User: How can a small helical binder cover a surface where nonpolar side chains, which favor burial, lie among acidic groups that need water or a polar partner? The target is the 2Fe-2S ferredoxin-type domain of mouse aldehyde oxidase 4.

Target: DELIFFVNGKKVIEKNPDPEKNLLFYTRKVLNLTGTKYSCGTGGCGACTVMVSRYNPKTRKIHHYPATACLVPICWLHGAAITTVEGV

Starting minibinder: GAYFHALKHGNFKLAKAMLNMSLATARRHLAVARRMLTAAQRELAEERAELRRSRSGRRRIRREIRLTRLKIRSARIMIRHNEDRIEVLEAAQ

In silico complex, binder last:
Amino acid sequence: DELIFFVNGKKVIEKNPDPEKNLLFYTRKVLNLTGTKYSCGTGGCGACTVMVSRYNPKTRKIHHYPATACLVPICWLHGAAITTVEGV
Amino acid sequence: GAYFHALKHGNFKLAKAMLNMSLATARRHLAVARRMLTAAQRELAEERAELRRSRSGRRRIRREIRLTRLKIRSARIMIRHNEDRIEVLEAAQ
């Protein structure tokens, strides 16, 4: 099982993705992208917002939406591109 | 953090407001995690049905099922986390 996603244009491959790890942990601790902040511990404050981008083959468009990094398990990110403040 | 700081300095109105905001956030996140679980369970059922019908592409479908099972595990972990947090926050009231 290979989980593949992109962060700021860089490909990430996780061969044994950990269902307990969220995107906030991953960007800060694994990728050292510390511009996405841990603030209230619950994700309600907006400090950990990132952009998620996905290609939708039905519409043939890339869809962009904000996501709260502390809510998003990395296991949900297969095929997605993530943009943090460092990649803006 | 800010809740305990407010309590330590006797600002019980501020402490209660921060507690209520944390509860509202945890409840919102629990609702999101439950919707994520339902969506992933539906996806799994569709993938299993496709596998039963399929003569070709079975390896691809099995891979999709494995990824969907990881999504389900992640959603359940998020549910448990937020339920635990709500329990702690409710006990502090």
């Amino acid at each position: 099982d290979e989980l593949i996603f992109f962060v700021n244009g860089k490909k990430v491959i996780e061969k044994n993705p950990d269902p307990e790890k969220n995107l906030l942990f991953y960007t800060r601790k694994v990728l050292n992208l510390t511009g996405t902040k841990y603030s209230c511990g619950t994700g309600g404050c907006g400090a950990c917002t990132v952009m998620v981008s996905r290609y939708n083959p039905k519409t043939r468009k890339i869809h962009h939406y904000p996501a709260t990094a502390c809510l998003v398990p990395i296991c949900w990110l297969h095929g997605a591109a993530i943009t943090t403040v460092e990649g803006v | 953090g800010a809740y305990f700081h407010a309590l330590k300095h006797g600002n019980f109105k501020l402490a209660k407001a921060m507690l209520n905001m944390s509860l509202a956030t945890a409840r919102r996140h629990l609702a999101v995690a439950r919707r994520m679980l339902t969506a992933a369970q539906r996806e799994l059922a569709e993938e299993r049905a496709e596998l039963r019908r399929s003569r070709s592409g079975r390896r691809r479908i099995r891979r999709e099922i494995r990824l969907t099972r990881l999504k389900i595990r992640s959603a359940r972990i998020m549910i448990r986390h937020n339920e635990d947090r709500i329990e702690v926050l409710e006990a502090a009231q």

Advisor: It has to match both shape and chemistry. Every structure and outcome here reflects a computed view of the interface, with nothing measured in a lab.

User: Each trial alters the binder that is the running best. Does leucine in place of Arg85 make it bind better?

Advisor: No, predicted binding is worse. This removes a positive charge from helix 4, but neither version has a reliable placement on the target, so contacts cannot explain the decline.

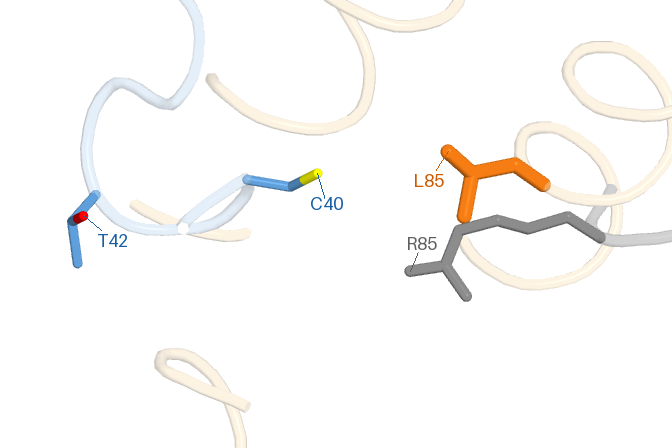
Leucine in place of Arg85 near target Cys40 and Thr42, with the old side chain gray, the new one orange and target residues blue. These views use one predicted model apiece and draw its polar contacts as dashes; the text goes by what most predictions agree on, which may be fewer bonds.

User: Estimate the effect of valine in place of Leu70, leucine in place of Arg73 and isoleucine in place of Met78.

Advisor: They likely impair binding. All lie in helix 4, and the binder's placement remains uncertain. Valine and isoleucine branch near the backbone, which may weaken the helix, but no single substitution can be blamed.

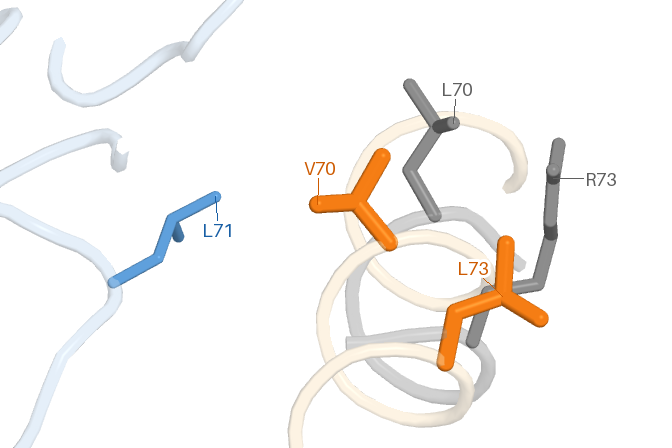
Valine in place of Leu70 and leucine in place of Arg73 near target Leu71, with the old binder laid onto the new pose.

User: Does isoleucine in place of Ala40 disrupt association?

Advisor: No, predicted association is about the same. Extra nonpolar bulk on helix 3 still yields no dependable pose, and the starting design remains the running best.

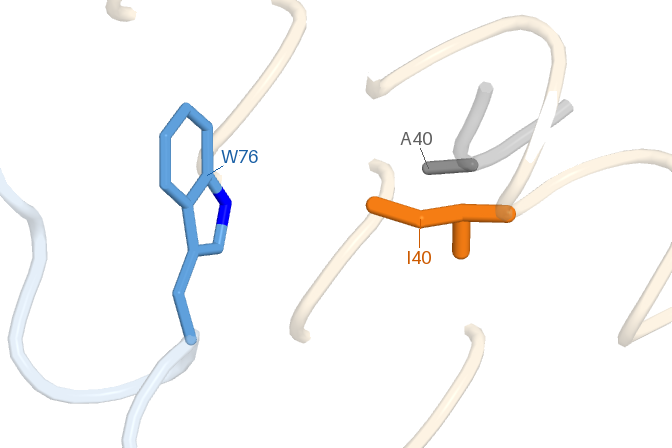
Isoleucine in place of Ala40, with target Trp76.

User: True or false: with tyrosine in place of Arg28, the binder no longer binds as well.

Advisor: False; it is predicted to bind slightly better, and this becomes the running best. The binder can now be placed on the target, though the new ring on helix 3 makes no consistent contact, leaving the small gain unexplained.

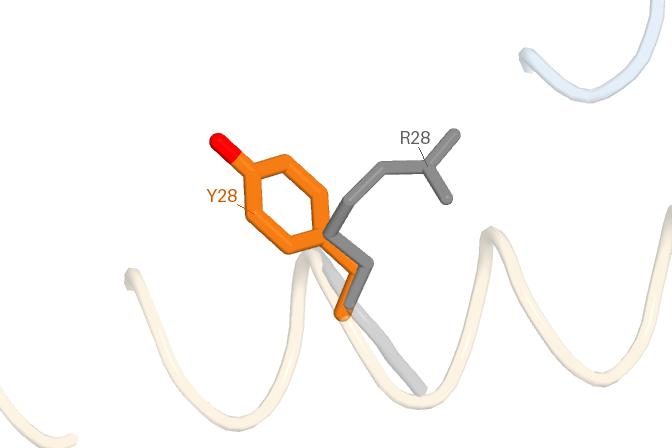
Tyrosine in place of Arg28, with the old binder overlaid on the new pose.

User: Does aspartate in place of Gly57 improve binding?

Advisor: No, modelled binding stays about level, and the substitution is dropped. Neither residue engages the target from this loop. Elsewhere, binder Arg63 gains a hydrogen bond to target His78, while binder Ser74 loses contact with target Trp76.

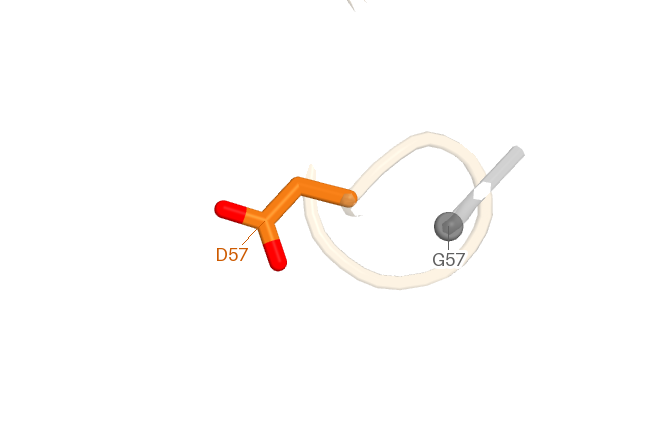
Aspartate in place of Gly57, with no target residue close enough to draw.

User: What do you expect from histidine in place of Leu67?

Advisor: It likely impairs binding. Leu67, on binder helix 4, rests against target His78, and with histidine the pose becomes uncertain. A nonpolar side chain probably covers the target's ring better than a second polar ring does.

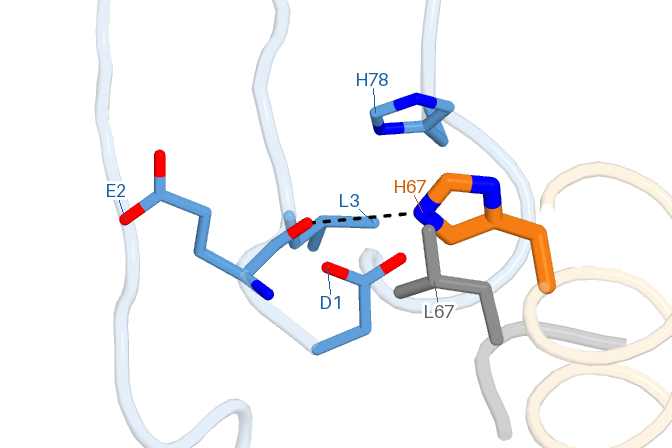
Histidine in place of Leu67, with target Asp1, Glu2, Leu3 and His78.

User: Is association disrupted by serine in place of Gly10, arginine in place of Ala39 and alanine in place of Glu87?

Advisor: No, computed association is roughly unchanged, although the pose is no longer reliable. The original residues, in a loop, helix 3 and helix 4 respectively, have no lasting target contacts. These substitutions are not kept.

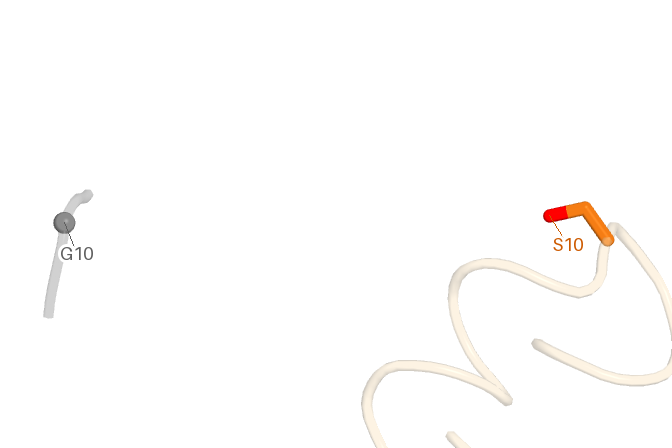
Serine in place of Gly10, with the old binder superimposed on the new pose.

User: True or false: binding suffers with lysine in place of Leu14, threonine in place of Asn20, valine in place of Ala39 and asparagine in place of His81.

Advisor: False; predicted binding is far better, and all four join the running best. His81 on binder helix 4 grazes target Leu71, whereas none of the new residues steadily touches the target. Along binder helix 3, however, Met36 now meets target Pro73 and Ala40 meets target Trp76, which binder Ser74 leaves. That helix may sit better on the nonpolar patch, but the credit belongs to the group.

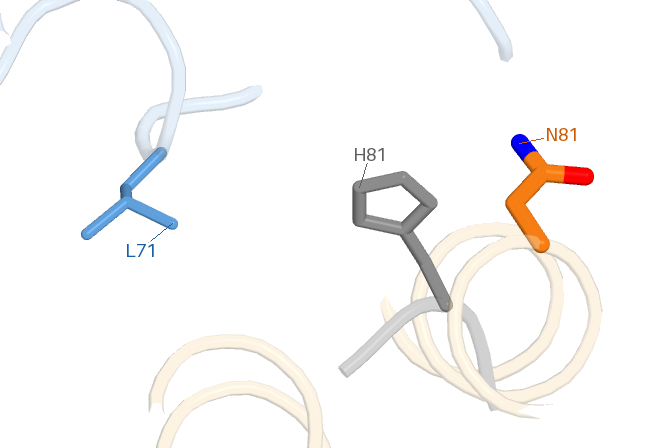
Asparagine in place of His81, with target Leu71.

User: Does arginine in place of Glu83 strengthen binding?

Advisor: No, expected binding is about the same, so Glu83 stays. The charge reversal falls at a helix 4 position without a steady target partner. Binder Thr25 gains a hydrogen bond to the backbone of target Gly41, with no evident benefit.

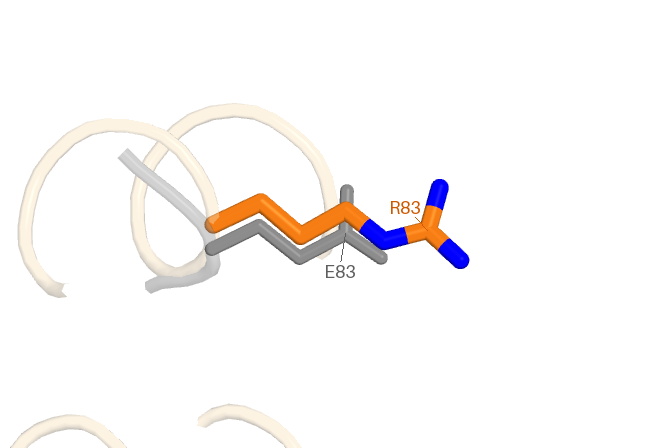
Arginine in place of Glu83, with no target residue near enough to show.

User: Estimate whether tryptophan in place of Arg73 improves, impairs or maintains binding.

Advisor: It likely impairs binding severely. Arg73 on binder helix 4 lies against target Pro19, and tryptophan leaves no credible pose. Arginine's flexible stem may fit along the proline with its charge in water, which a rigid double ring cannot imitate.

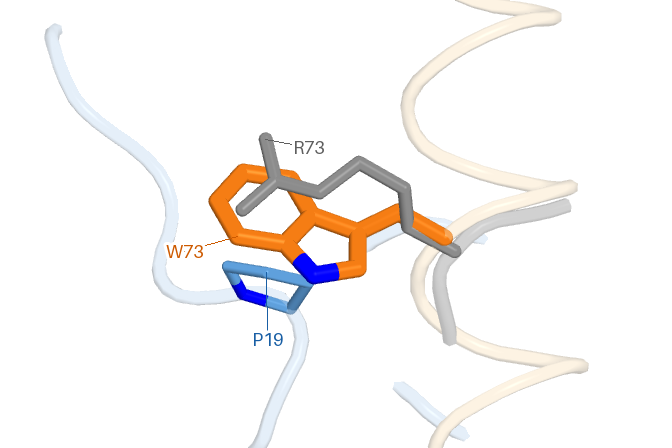
Tryptophan in place of Arg73, with target Pro19.

User: Do valine in place of Thr38, aspartate in place of Gly57 and serine in place of Asn82 disrupt association?

Advisor: No, association is predicted to improve, making this the running best. These positions, in helix 3, a loop and helix 4, hold no steady target contact before or after, so contacts offer no explanation. Aspartate alone makes little difference in the earlier trial, which hints that the other substitutions or the combination matter.

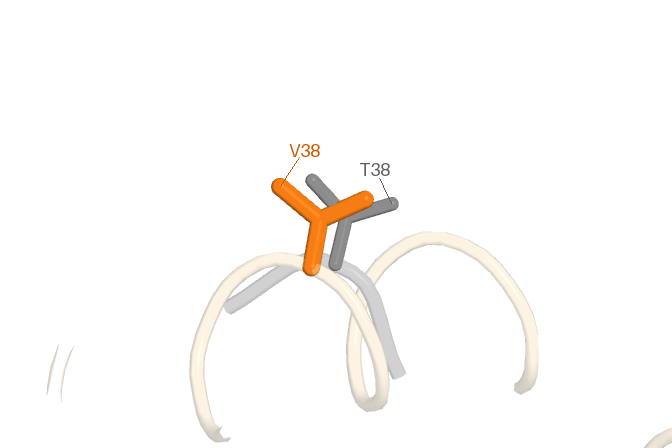
Valine in place of Thr38, with no target residue within drawing range.

User: True or false: with leucine in place of His29, the binder falls short of the running best.

Advisor: True, it is modelled to bind far less well. His29 on binder helix 3 sits against target Leu71, and leucine leaves the placement unresolved. Pairing two leucines sounds favorable, but histidine's flat shape or polarity may matter more here.

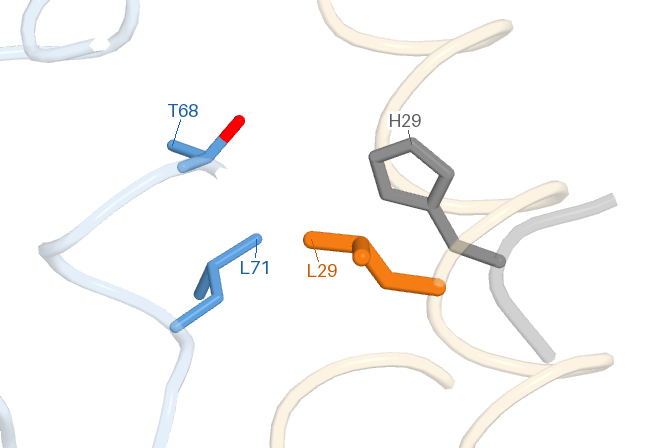
Leucine in place of His29 near target Thr68 and Leu71, with the old binder laid onto the new pose.

User: Is binding better with serine in place of Gly1, histidine in place of Gly10, histidine in place of Lys13 and tyrosine in place of Val39?

Advisor: No, predicted binding is far worse, and the pose shifts. Binder His10 now meets target Met51 and His64, binder His13 brushes target Cys45 and Gly46, and binder Tyr3 reaches target Ser53 and Ile62. Binder Tyr39 presses on target Trp76, which valine only skims. But binder Arg66 and Met78 lose their packing against target Asp1 and Pro73, respectively. The new contacts apparently fail to compensate for the old arrangement.

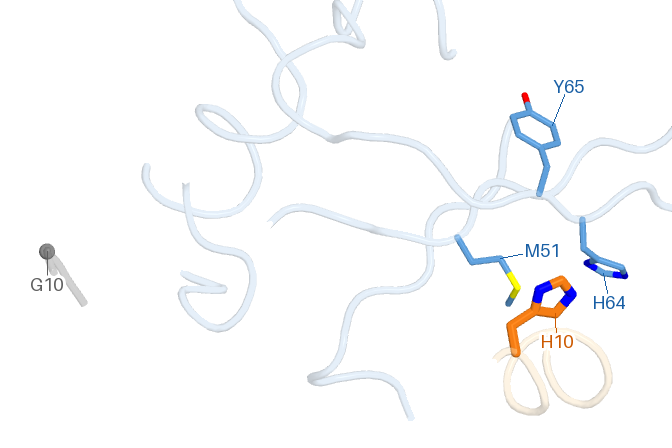
Histidine in place of Gly10 near target Met51, His64 and Tyr65, with the old binder overlaid on the new pose.

User: What is your estimate for lysine in place of His9, tryptophan in place of Lys14, leucine in place of His29 and arginine in place of Glu83?

Advisor: They likely impair binding greatly, and no trustworthy pose remains. Of the replaced binder residues, only His29 has a steady partner, target Leu71. Leucine there is very damaging alone, so it could suffice to explain this result.

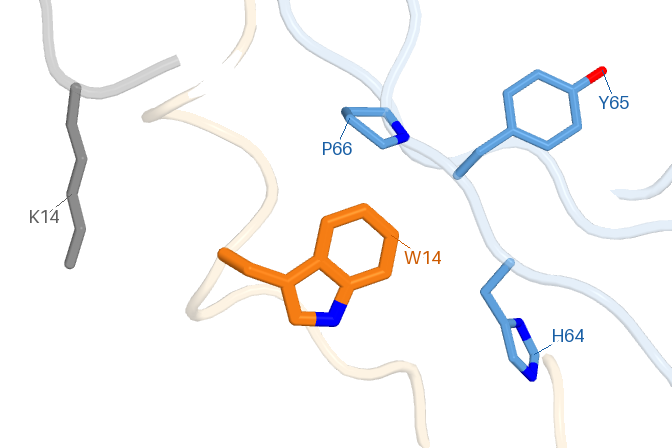
Tryptophan in place of Lys14 near target His64, Tyr65 and Pro66, with the old binder laid onto the new pose.

User: Do glycine in place of Thr25, histidine in place of Leu70 and methionine in place of Lys71 disrupt association?

Advisor: Yes, predicted association is badly disrupted. In the running best, Thr25 brushes target Thr42 and Gly43, Leu70 covers target Cys75, and Lys71 lies against target Trp76. Afterward the pose is uncertain. Glycine may loosen helix 3 and histidine may suit the cysteine poorly, but this trial cannot separate the effects.

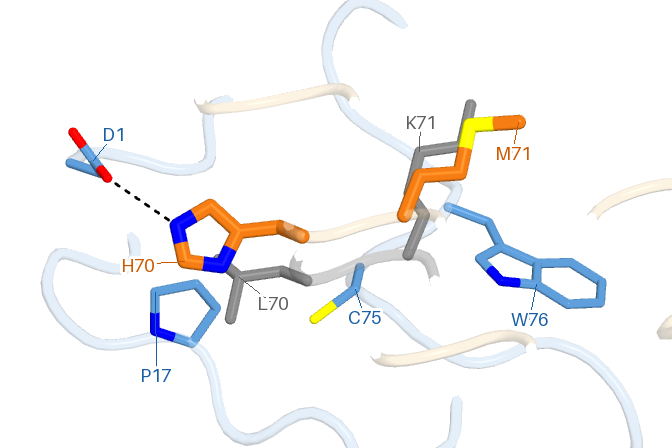
Histidine in place of Leu70 and methionine in place of Lys71, with target Asp1, Pro17, Cys75 and Trp76.

User: True or false: binding weakens with isoleucine in place of Ala2, tryptophan in place of Tyr3, tryptophan in place of Met36 and leucine in place of Lys71.

Advisor: True, computed binding is far weaker, with no settled pose. The two helix 1 positions have no steady contacts to lose, but binder Met36 touches target Pro73 and shares target Trp76 with binder Lys71. Replacing those flexible chains with bulky or branched ones may spoil the fit.

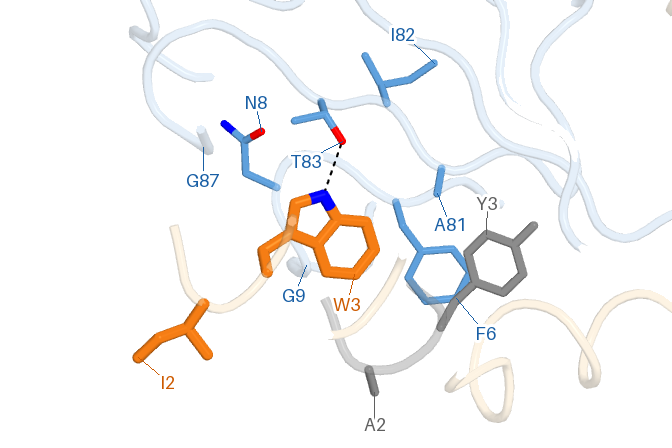
Tryptophan in place of Tyr3 and isoleucine in place of Ala2 near target residues including Phe6, Asn8 and Ile82, with the old binder overlaid on the new pose.

User: Does methionine in place of Lys71 help on its own?

Advisor: No, predicted binding is far worse. Lys71 on binder helix 4 both packs against target Trp76 and makes a backbone hydrogen bond to it, while methionine gives no reliable pose. Methionine offers the same backbone and similar reach, so lysine's charge may matter, perhaps by attracting the aromatic ring.

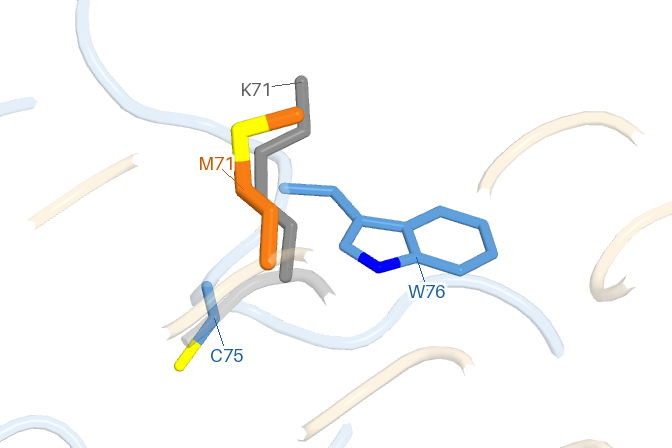
Methionine in place of Lys71, with target Cys75 and Trp76.

User: Estimate the effect of serine in place of Gly1, lysine in place of Tyr28 and glutamate in place of His29.

Advisor: They likely impair binding sharply, and the placement becomes doubtful. In the running best, Gly1 has no steady partner, but Tyr28 has by now joined His29 against target Leu71. Two charged chains probably cover that leucine less well than two rings, though neither substitution is isolated.

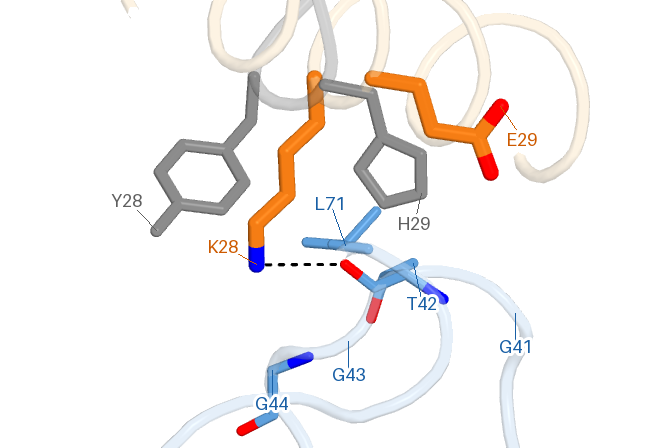
Lysine in place of Tyr28 and glutamate in place of His29, with target Gly41, Thr42, Gly43, Gly44 and Leu71.

User: Which design is best overall?

Advisor: The best predicted design is: GAYFHALKHGNFKKAKAMLTMSLATARYHLAVARRMLVVAQRELAEERAELRRSRSDRRRIRREIRLTRLKIRSARIMIRNSEDRIEVLEAAQ

It carries forward Lys14, Thr20, Tyr28, Val38, Val39, Asp57, Asn81 and Ser82. It is predicted to bind far better than the start, with moderate confidence in the interface.

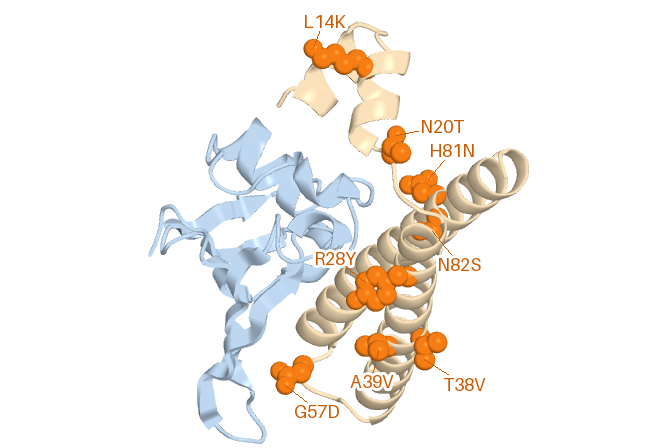
The whole final complex, with the target pale blue, the binder pale orange and side chains that differ from the start as orange spheres.

User: What does this target want from a binder?

Advisor: The predictions favor two helices covering its nonpolar patch. On binder helix 3, they favor the rings of Tyr28 and His29 against target Leu71, flexible Met36 across target Pro73 and Trp76, and Ala40 beside that tryptophan.

On binder helix 4, nonpolar side chains do much of the packing: Leu67 on target His78, Leu70 on target Cys75, Ile77 on target Pro19 and Glu20, and Met78 on target Leu71 and Pro73. Long, positive binder residues complete the surface, with Lys71 on target Trp76, Arg73 on target Pro19, and Arg66 forming a salt bridge with target Asp1. Binder Ser74 adds a hydrogen bond to the backbone of target Pro19. Binder Arg66, Ser74 and Ile77 are never varied, so their roles rest on the modelled structure alone.

The predictions disfavor leucine at binder position 29, histidine at 67, methionine at 71 and tryptophan at 73, so extra hydrophobicity is no dependable guide. They favor preserving the contacting side chains and exploring positions with little direct target contact, where the gains here arise.